# Antibody changes against an Asp23/Gls24 family protein from Nonomuraea jabiensis

The chemical problem here is a surface with opposite charges close together. This Asp23/Gls24 family envelope stress response protein presents a helix mixing acids and arginines, a β-strand with backbone available for hydrogen bonding, and charged loops. An antibody Fv has to replace the water around these groups with suitable partners without crowding them.

All structures and binding effects here are computational predictions, with no experimental measurements behind them.

Target sequence: MAGLSGGLFGTVATYLPGRRLTGVSVNDRAVEIAIVATMERPLTETADEVRRAVTDLAGERRVNVRIDDIVEGP

Starting Fv: VH: EVQLEESGPELVRPGTSVKISCKASGYTFTSRAIGWVKQRPGHGFEWIGDIAPRSGDTTNNEKFRGKAILTADTSSSTAYMQLSSLTSEDSAVYFCARFDPFTNGFDYWGQGTSVTVSS VL: DIVLTQAAFSNPVTLGASASISCRSSKSVRQNPVENSLYWYLQKPGQSPQLLIYQASRLASGAPDRFSGSGSGTDFTLRISRVEAEDVGVYYCAQNLEEPLTFGGGTKLEIK

Here is the predicted structure of the unmutated complex.
């Protein structure tokens, strides 16, 4: 598992190229990933893509997705 | 393929302890948490807790504080649950299950270990 | 603790028909506009549970696409189209929004 101290936002961003990452929060139980989603795709698919991208990083933790904004297009 | 193999059935006397094992294979043992779940007729499923095998850190249901202790041995890819001070209320089937961060659910389950506490 | 309520038995269904199983949560399990921390497991006779549906509506890997989930907040439904004999078992909903993780009491699928 990656996820050494410091640079958590940058580490997560490496797993999510091309996504608008707006925040990362980690505690001993969960990783919360905040993004800006697009209207062009179903939000459930967007959430699953985030979960898939960070599954190995999260390891023992839940992955929670927060959607901070929804914009029209790419 | 991912497999979780639990130890065999236990018939034990009240007031004693029992230790159930859960041997993992088919994936990197330290990459996922292992949860433990109790199943009794009429009480459904009860979550006992989870263990992170790499660190040994646990998350525990308060209802099982002092009853269940979760440990892991990374060299044998085996998780353990020890139940202490056994009473008839501890008679149940106990499952280990792998936590999946993708779904936030348990994606693979052991076959279950029956514990029967009798005098 | 979040309580999940299920009827103990489904309405009996003939093979090939559709079935629905309900789960009600004592408090909302919504995580975001489209995800609810609600899960469906099937325990077939003599077997361990298997995950069918995650996040209320997403089909788990290896689950037949005859299974679908719907609902949001506190009321959830598992639907089974074209019920097969292998679908016999007890269906449990579960939540992982907050600890302790909790399960519904289970609904037994009956085939007439």
């Amino acid at each position: 598992m990656a996820g050494l101290s410091g640079g958590l936002f940058g580490t997560v961003a490496t797993y999510l190229p091309g996504r608008r990452l707006t925040g990362v929060s980690v505690n001993d139980r969960a990783v919360e990933i905040a993004i800006v989603a697009t209207m062009e795709r179903p939000l459930t698919e967007t959430a699953d893509e985030v979960r898939r991208a960070v599954t190995d990083l999260a390891g023992e933790r839940r992955v929670n997705v927060r959607i901070d904004d929804i914009v029209e297009g790419p | 393929e991912v497999q979780l193999e639990e130890s065999g059935p236990e018939l034990v006397r009240p007031g004693t302890s029992v230790k159930i094992s859960c041997k993992a294979s088919g994936y990197t043992f330290t990459s996922r948490a292992i949860g433990w779940v109790k199943q009794r007729p009429g009480h459904g499923f009860e979550w006992i807790g989870d263990i992170a095998p790499r660190s040994g850190d646990t998350t525990n249901n308060e209802k099982f504080r002092g009853k269940a202790i979760l440990t892991a041995d990374t060299s044998s890819s085996t998780a353990y649950m020890q139940l202490s001070s056994l009473t008839s209320e501890d008679s149940a089937v106990y499952f280990c299950a792998r936590f999946d961060p993708f779904t936030n659910g348990f994606d693979y389950w052991g076959q279950g270990t029956s514990v029967t506490v009798s005098s | 603790d979040i309580v999940l309520t299920q009827a103990a038995f489904s309405n009996p269904v003939t093979l090939g028909a559709s079935a629905s199983i309900s789960c009600r949560s004592s408090k909302s399990v919504r995580q975001n506009p489209v995800e609810n921390s609600l899960y469906w497991y099937l325990q077939k006779p003599g077997q361990s549970p298997q995950l069918l549906i995650y996040q209320a509506s997403r089909l788990a890997s290896g689950a037949p696409d005859r299974f679908s989930g719907s609902g949001s907040g506190t009321d959830f439904t598992l639907r089974i189209s074209r019920v097969e004999a292998e679908d016999v078992g007890v269906y449990y909903c579960a939540q992982n929004l907050e600890e302790p993780l909790t399960f519904g009491g289970g609904t037994k699928l009956e085939i007439k």

HC and LC mark the antibody's heavy and light chains, each numbered sequentially; residues without a chain label belong to the target. Each variant is built on, and compared with, the best design so far, initially the starting Fv.

## HC P101H, LC R58F and LC E99F

Predicted affinity decreases sharply. In the starting design, HC P101 in CDR-H3 rests against T55, A58 and G59. LC R58 in CDR-L2 hydrogen-bonds to T44 and pairs with D48, while LC E99 in CDR-L3 pairs with R29 and R62. Phenylalanine cannot make those salt bridges, but the variant has no reliable pose, so the cause remains uncertain.

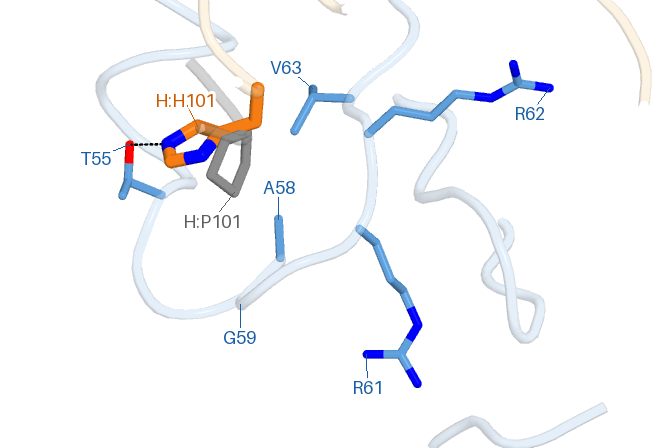
HC P101H near T55, A58 and G59, with the old side chain gray, the new one orange and target residues blue. The close-ups each come from a single predicted structure, whose polar contacts are dashed; the discussion ignores those that don't recur across predictions.

## HC D100N, HC N104I and LC Q55E

This combination is expected to reduce affinity greatly. HC D100 only grazes T55, and LC Q55 lies against R51. HC N104, in CDR-H3, does more, hydrogen-bonding to N64 and the V63 backbone. Isoleucine's side chain cannot do that, a plausible cost, although the new complex is too uncertain to inspect.

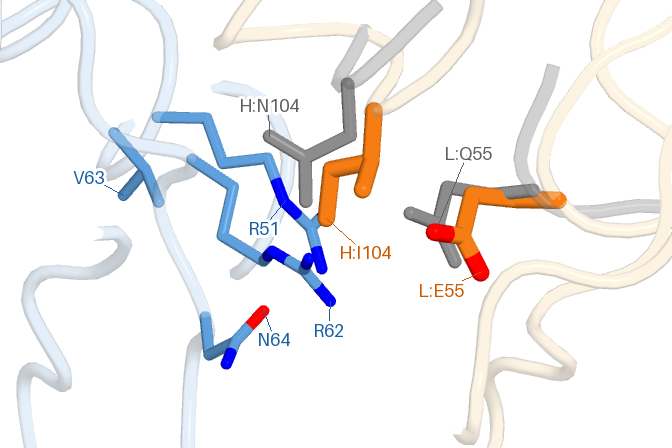
HC N104I and LC Q55E with R51, R62, V63 and N64.

## LC Q31R and LC R58F

Here predicted affinity decreases by a wide margin. LC Q31, in CDR-L1, originally hydrogen-bonds to N64, and LC R58 engages T44 and D48. No dependable placement emerges for the variant, so the contacts do not explain the loss or assign it to either change.

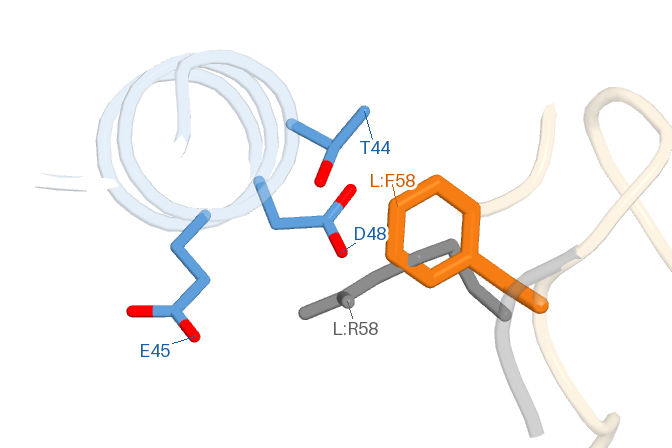
LC R58F beside T44, E45 and D48.

## LC S37F and LC R58F

The pair is expected to reduce affinity substantially. LC S37 has no lasting target contact, so a bulky ring there might disturb CDR-L1 itself, while the other change gives up the D48 salt bridge. Without a trustworthy pose, neither explanation can be checked.

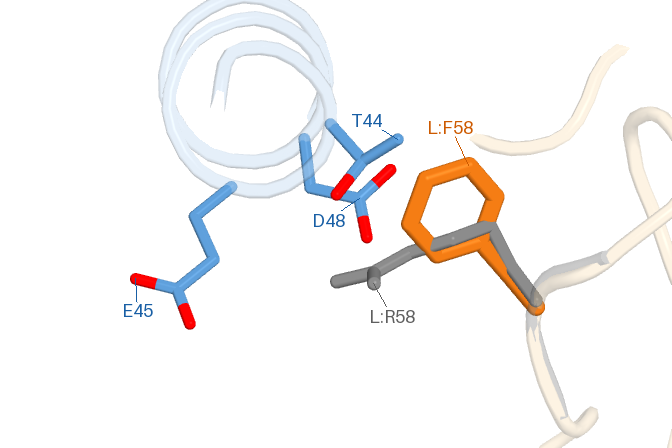
LC R58F near T44, E45 and D48, with the variant overlaid on the earlier design's pose.

## HC R54I, HC F99D and HC F102D

Predicted affinity decreases steeply. HC R54 has no persistent contact, but HC F99 lies against E60, R61 and R62, and HC F102 against D48, R51 and R52. Aspartate might look attractive beside arginines, yet it is costly to dehydrate, and both patches also contain an acid. That is only an inference, since the pose is unresolved.

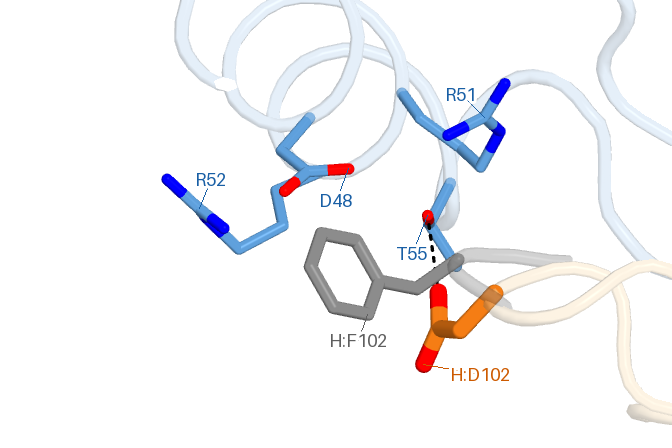
HC F102D with D48, R51, R52 and T55.

## HC R32S, HC F102N and LC Y54T

These changes are expected to reduce affinity considerably. HC R32 in CDR-H1 forms a salt bridge with D56, HC F102 covers part of the helix, and the framework residue LC Y54 both touches and hydrogen-bonds to D48. The shorter replacements may fail to reach those partners, but the model cannot place this variant with confidence.

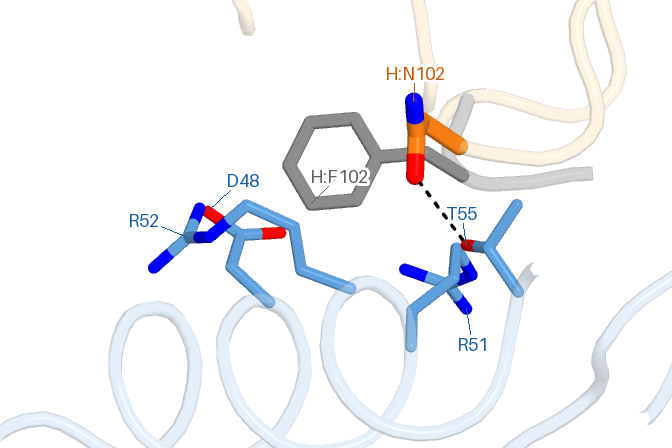
HC F102N alongside D48, R51, R52 and T55.

## HC A52G, HC D57K and HC F102A

Predicted affinity increases, and all three changes are carried forward. In CDR-H2, HC D57 had no stable contact, whereas lysine reaches D28 and forms a salt bridge. HC G52 only brushes E60, which the alanine had touched more firmly, and nearby HC S55 gains hydrogen bonds to E60. HC A102 keeps the R52 contact but leaves D48 and R51.

A few other contacts also go, including the hydrogen bond from LC R58 to T44. Better charge matching and a closer CDR-H2 fit may outweigh those losses, though no single change can take the credit.

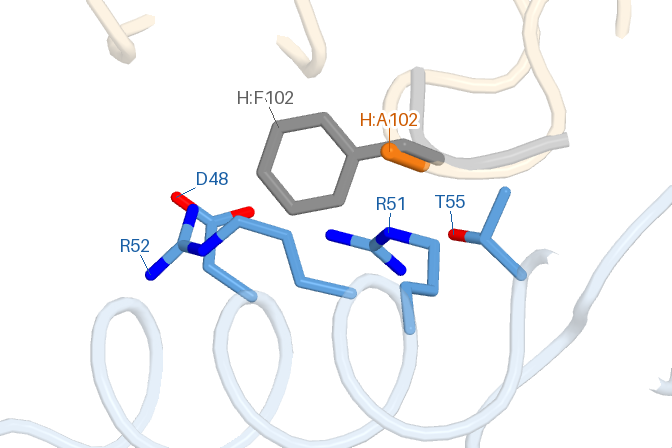
HC F102A with D48, R51, R52 and T55.

## HC G52K, HC N104P and LC L97I

This variant is expected to reduce affinity. HC P104 still touches R62 but loses the asparagine's bonds to V63 and N64. HC K52 presses against E60, while the bonds from HC S55 to E60 disappear, as does the one from LC Q31 to N64. New backbone hydrogen bonds, including LC I97 to R29 and HC P101 to V63, apparently do not compensate.

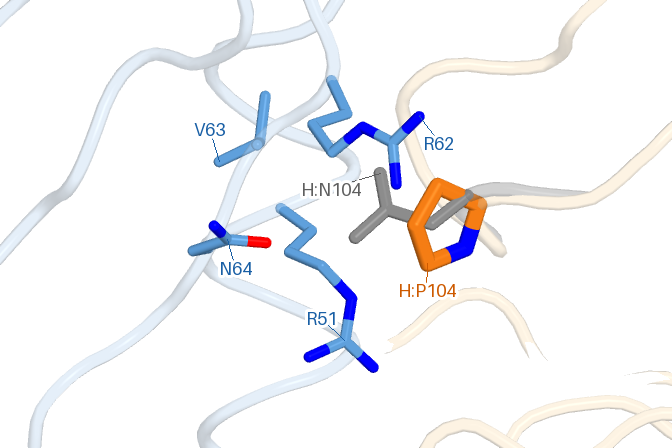
HC N104P near R51, R62, V63 and N64.

## HC N104K and LC Q55N

Predicted affinity decreases markedly. Lysine replaces the amide that bonds to V63 and N64 with a positive charge near R62, and LC Q55N shortens a side chain resting on R51. Repulsion and lost hydrogen bonds are reasonable suspects, but there is no credible pose to confirm them.

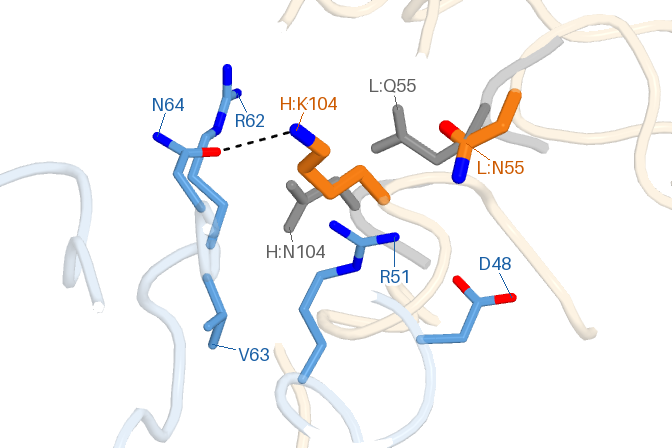
HC N104K and LC Q55N with D48, R51, R62, V63 and N64.

## HC R32K, HC N104Q and LC V34W

Together these are expected to reduce affinity severely. HC R32 now only skims T55, D56, G59 and E60. Glutamine at HC 104 keeps the amide but extends its reach, and tryptophan adds much bulk where LC V34 meets L43 and T44. Either could spoil the fit; the modelled complex is too uncertain to tell.

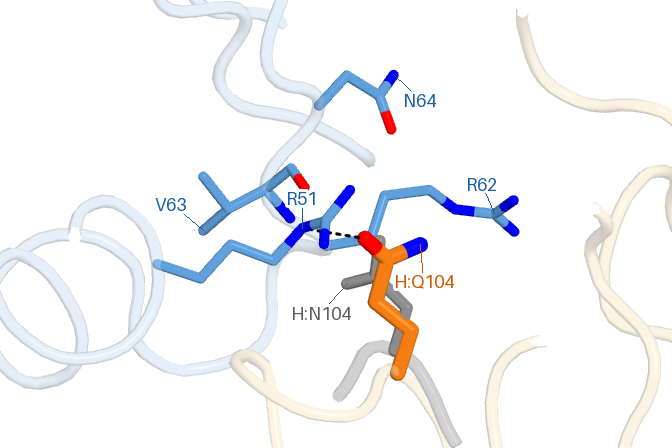
HC N104Q beside R51, R62, V63 and N64.

## HC G52L, HC F99Y and LC E98R

Predicted affinity decreases strongly. HC Y99 touches R62 as phenylalanine did, and LC 98 stays off the target with either charge. HC L52 gains contact with E60, but HC P53 loses its own and HC S55 loses a hydrogen bond there. As with lysine, a larger residue at HC 52 may push its neighbours away. A new salt bridge from HC D50 to R29 does not rescue the variant.

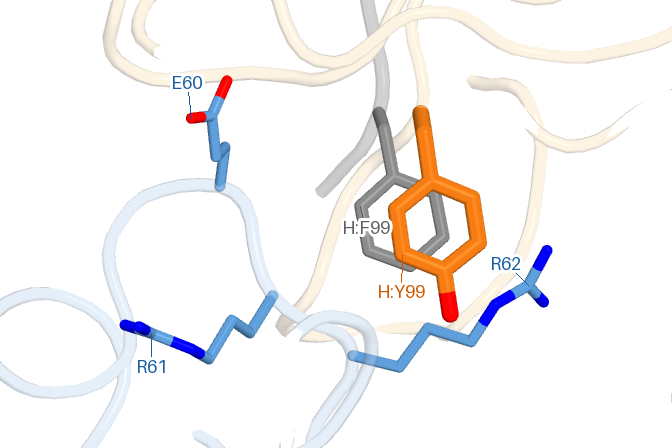
HC F99Y with E60, R61 and R62.

## HC A102I and LC Y54D

These two changes are expected to reduce affinity sharply. Isoleucine touches R52, just as alanine did. LC D54 loses the tyrosine's packing and hydrogen bond with D48, plausibly because it is too short and carries the same charge as D48. Elsewhere, HC P101 leaves T55, and LC R58 ends up near the similarly positive R51.

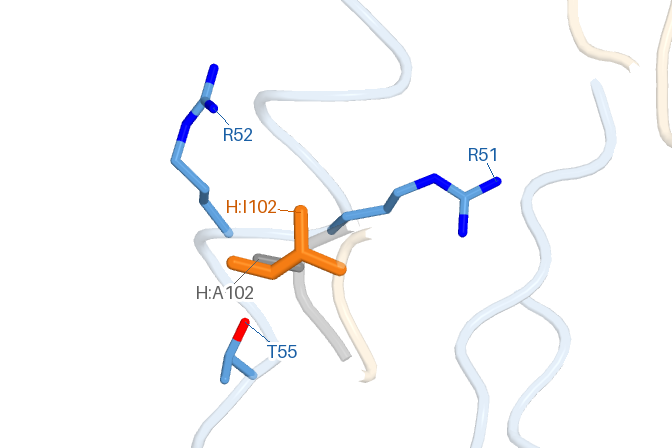
HC A102I near R51, R52 and T55.

## HC R54K, LC Q31R and LC P33I

This set is expected to enhance affinity and becomes the best design so far. HC K54 preserves a hydrogen bond with E60 that involves the backbone, and LC R31 keeps glutamine's packing and hydrogen bond with N64. LC E99 loses its packing against R29.

The new contact comes from LC I33, which meets L43 where proline had no consistent partner. Hydrophobic burial is a likely contributor, though it is not isolated. LC Q31R, earlier part of a losing pair, is evidently acceptable in this setting.

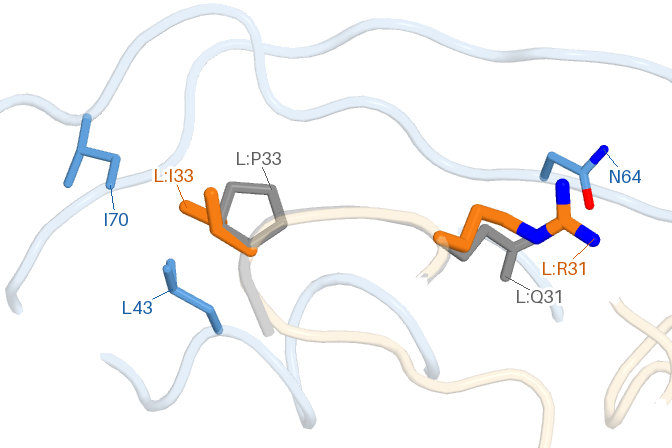
LC Q31R and LC P33I with L43, N64 and I70.

## LC N32T, LC Y54E and LC R58G

Predicted affinity decreases a great deal. LC T32 loses asparagine's hydrogen bond to the V65 backbone and only grazes V65 and R66. LC E54 gives up tyrosine's bonds to D48 and R52, and LC G58 abandons D48 too. LC V34 picks up A47, but weakening the hold on both helix and strand probably costs much more.

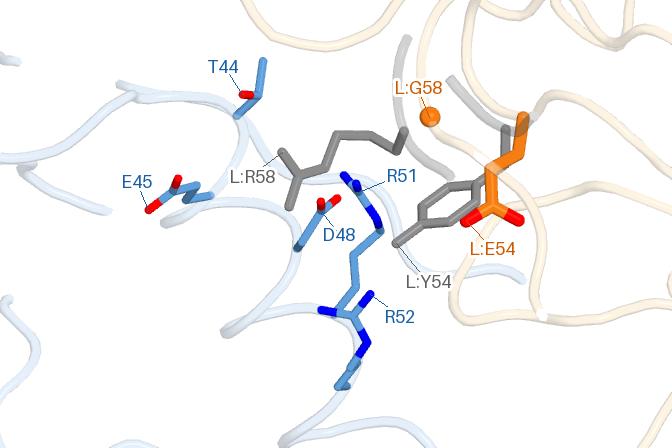
LC Y54E and LC R58G with T44, E45, D48, R51 and R52.

## HC K57S, HC A102L and LC R31G

The variant is expected to reduce affinity substantially. HC S57 still touches D28 but cannot form the salt bridge, and LC G31 loses N64 entirely. HC L102 lies against R51 and R52, without the backbone hydrogen bond to R51 that alanine had acquired. As in the isoleucine variant, HC P101 leaves T55, suggesting that these branched side chains shift CDR-H3.

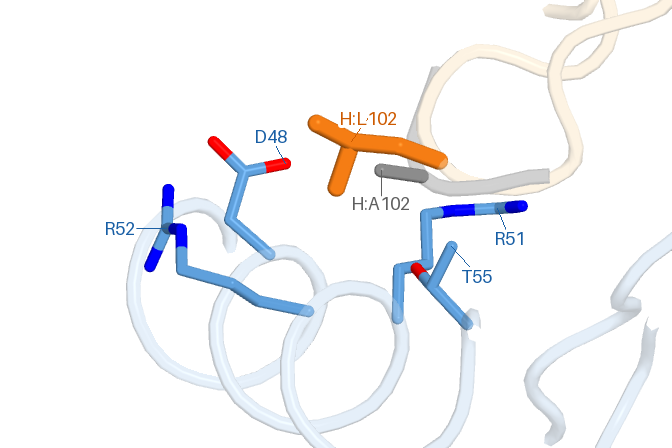
HC A102L beside D48, R51, R52 and T55.

## HC G52Y and HC N104T

Predicted affinity decreases heavily. HC Y52 contacts E60, while HC A33 and HC P53 lose it, again consistent with crowding. HC T104 only brushes R51, giving up asparagine's contacts with R62, V63 and N64. Being small and polar does not seem sufficient to engage this strand.

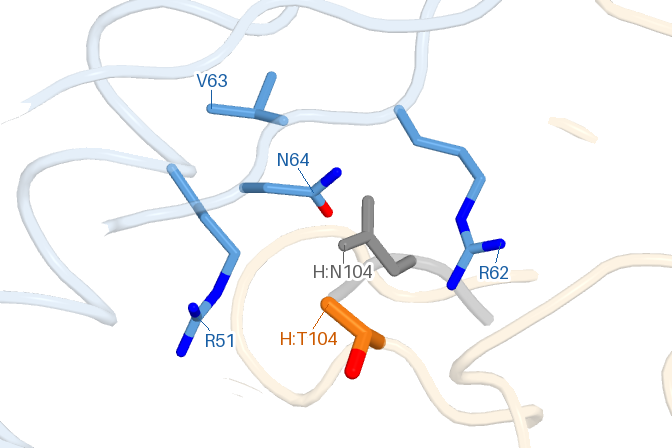
HC N104T with R51, R62, V63 and N64.

## LC E35D and LC R58F

Predicted affinity increases, and both changes are kept. LC D35 gives up glutamate's contact with A47 and salt bridge to R51, and just grazes N64. LC F58 trades the D48 salt bridge for packing across T44, E45 and D48. LC V34 gains A47 and V65, while LC I33 leaves L43 and HC N104 loses its bond to N64.

Broader packing may be worth more here than exposed ion pairs, and the shorter acid may make room for LC V34. Since LC R58F also appeared in three losing variants, its value seems to depend on the surrounding residues.

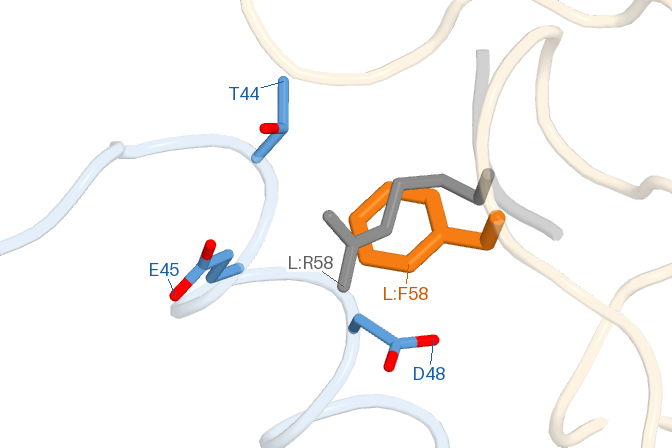
LC R58F with T44, E45 and D48.

## The resulting design

This last variant is the overall best, with a confidently modelled interface and much higher predicted affinity than the start. It carries HC A52G, R54K, D57K and F102A, plus LC Q31R, P33I, E35D and R58F.

Final Fv: VH: EVQLEESGPELVRPGTSVKISCKASGYTFTSRAIGWVKQRPGHGFEWIGDIGPKSGKTTNNEKFRGKAILTADTSSSTAYMQLSSLTSEDSAVYFCARFDPATNGFDYWGQGTSVTVSS VL: DIVLTQAAFSNPVTLGASASISCRSSKSVRRNIVDNSLYWYLQKPGQSPQLLIYQASFLASGAPDRFSGSGSGTDFTLRISRVEAEDVGVYYCAQNLEEPLTFGGGTKLEIK

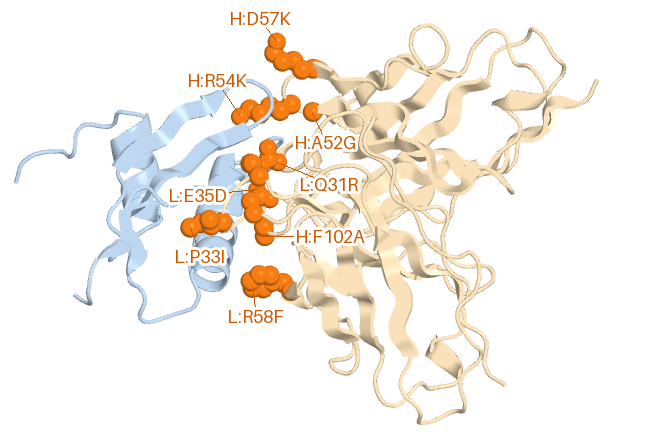
The final complex, with the target pale blue, the binder pale orange and side chains that differ from the start as orange spheres.

## What this target wants from a binder

At the charged loops, the predictions favor complementary partners: HC K57 for D28, and HC D50 and LC E99 for R29. Glycine at HC 52 appears to leave room for HC P53, K54 and S55 to gather around E60.

Along the strand, they favor asparagines at HC 104 and LC 32, bonding to the backbone of V63 and V65, with HC F99 against R62 and a long polar residue at LC 31 against N64.

On the helix, they favor LC Y54 bonding to D48 and R52, and compact HC P101 and A102 against T55 and R52. Nonpolar side chains complete the interface: LC I33 on I67, LC V34 between helix and strand, and, in the final setting alongside LC D35, LC F58 over T44, E45 and D48.

The predictions argue against bulk at HC 52, acids at LC 54, replacing HC N104, and swapping HC A102 for leucine or isoleucine. Every variant combined several changes, so these preferences are inferred from patterns rather than established one position at a time.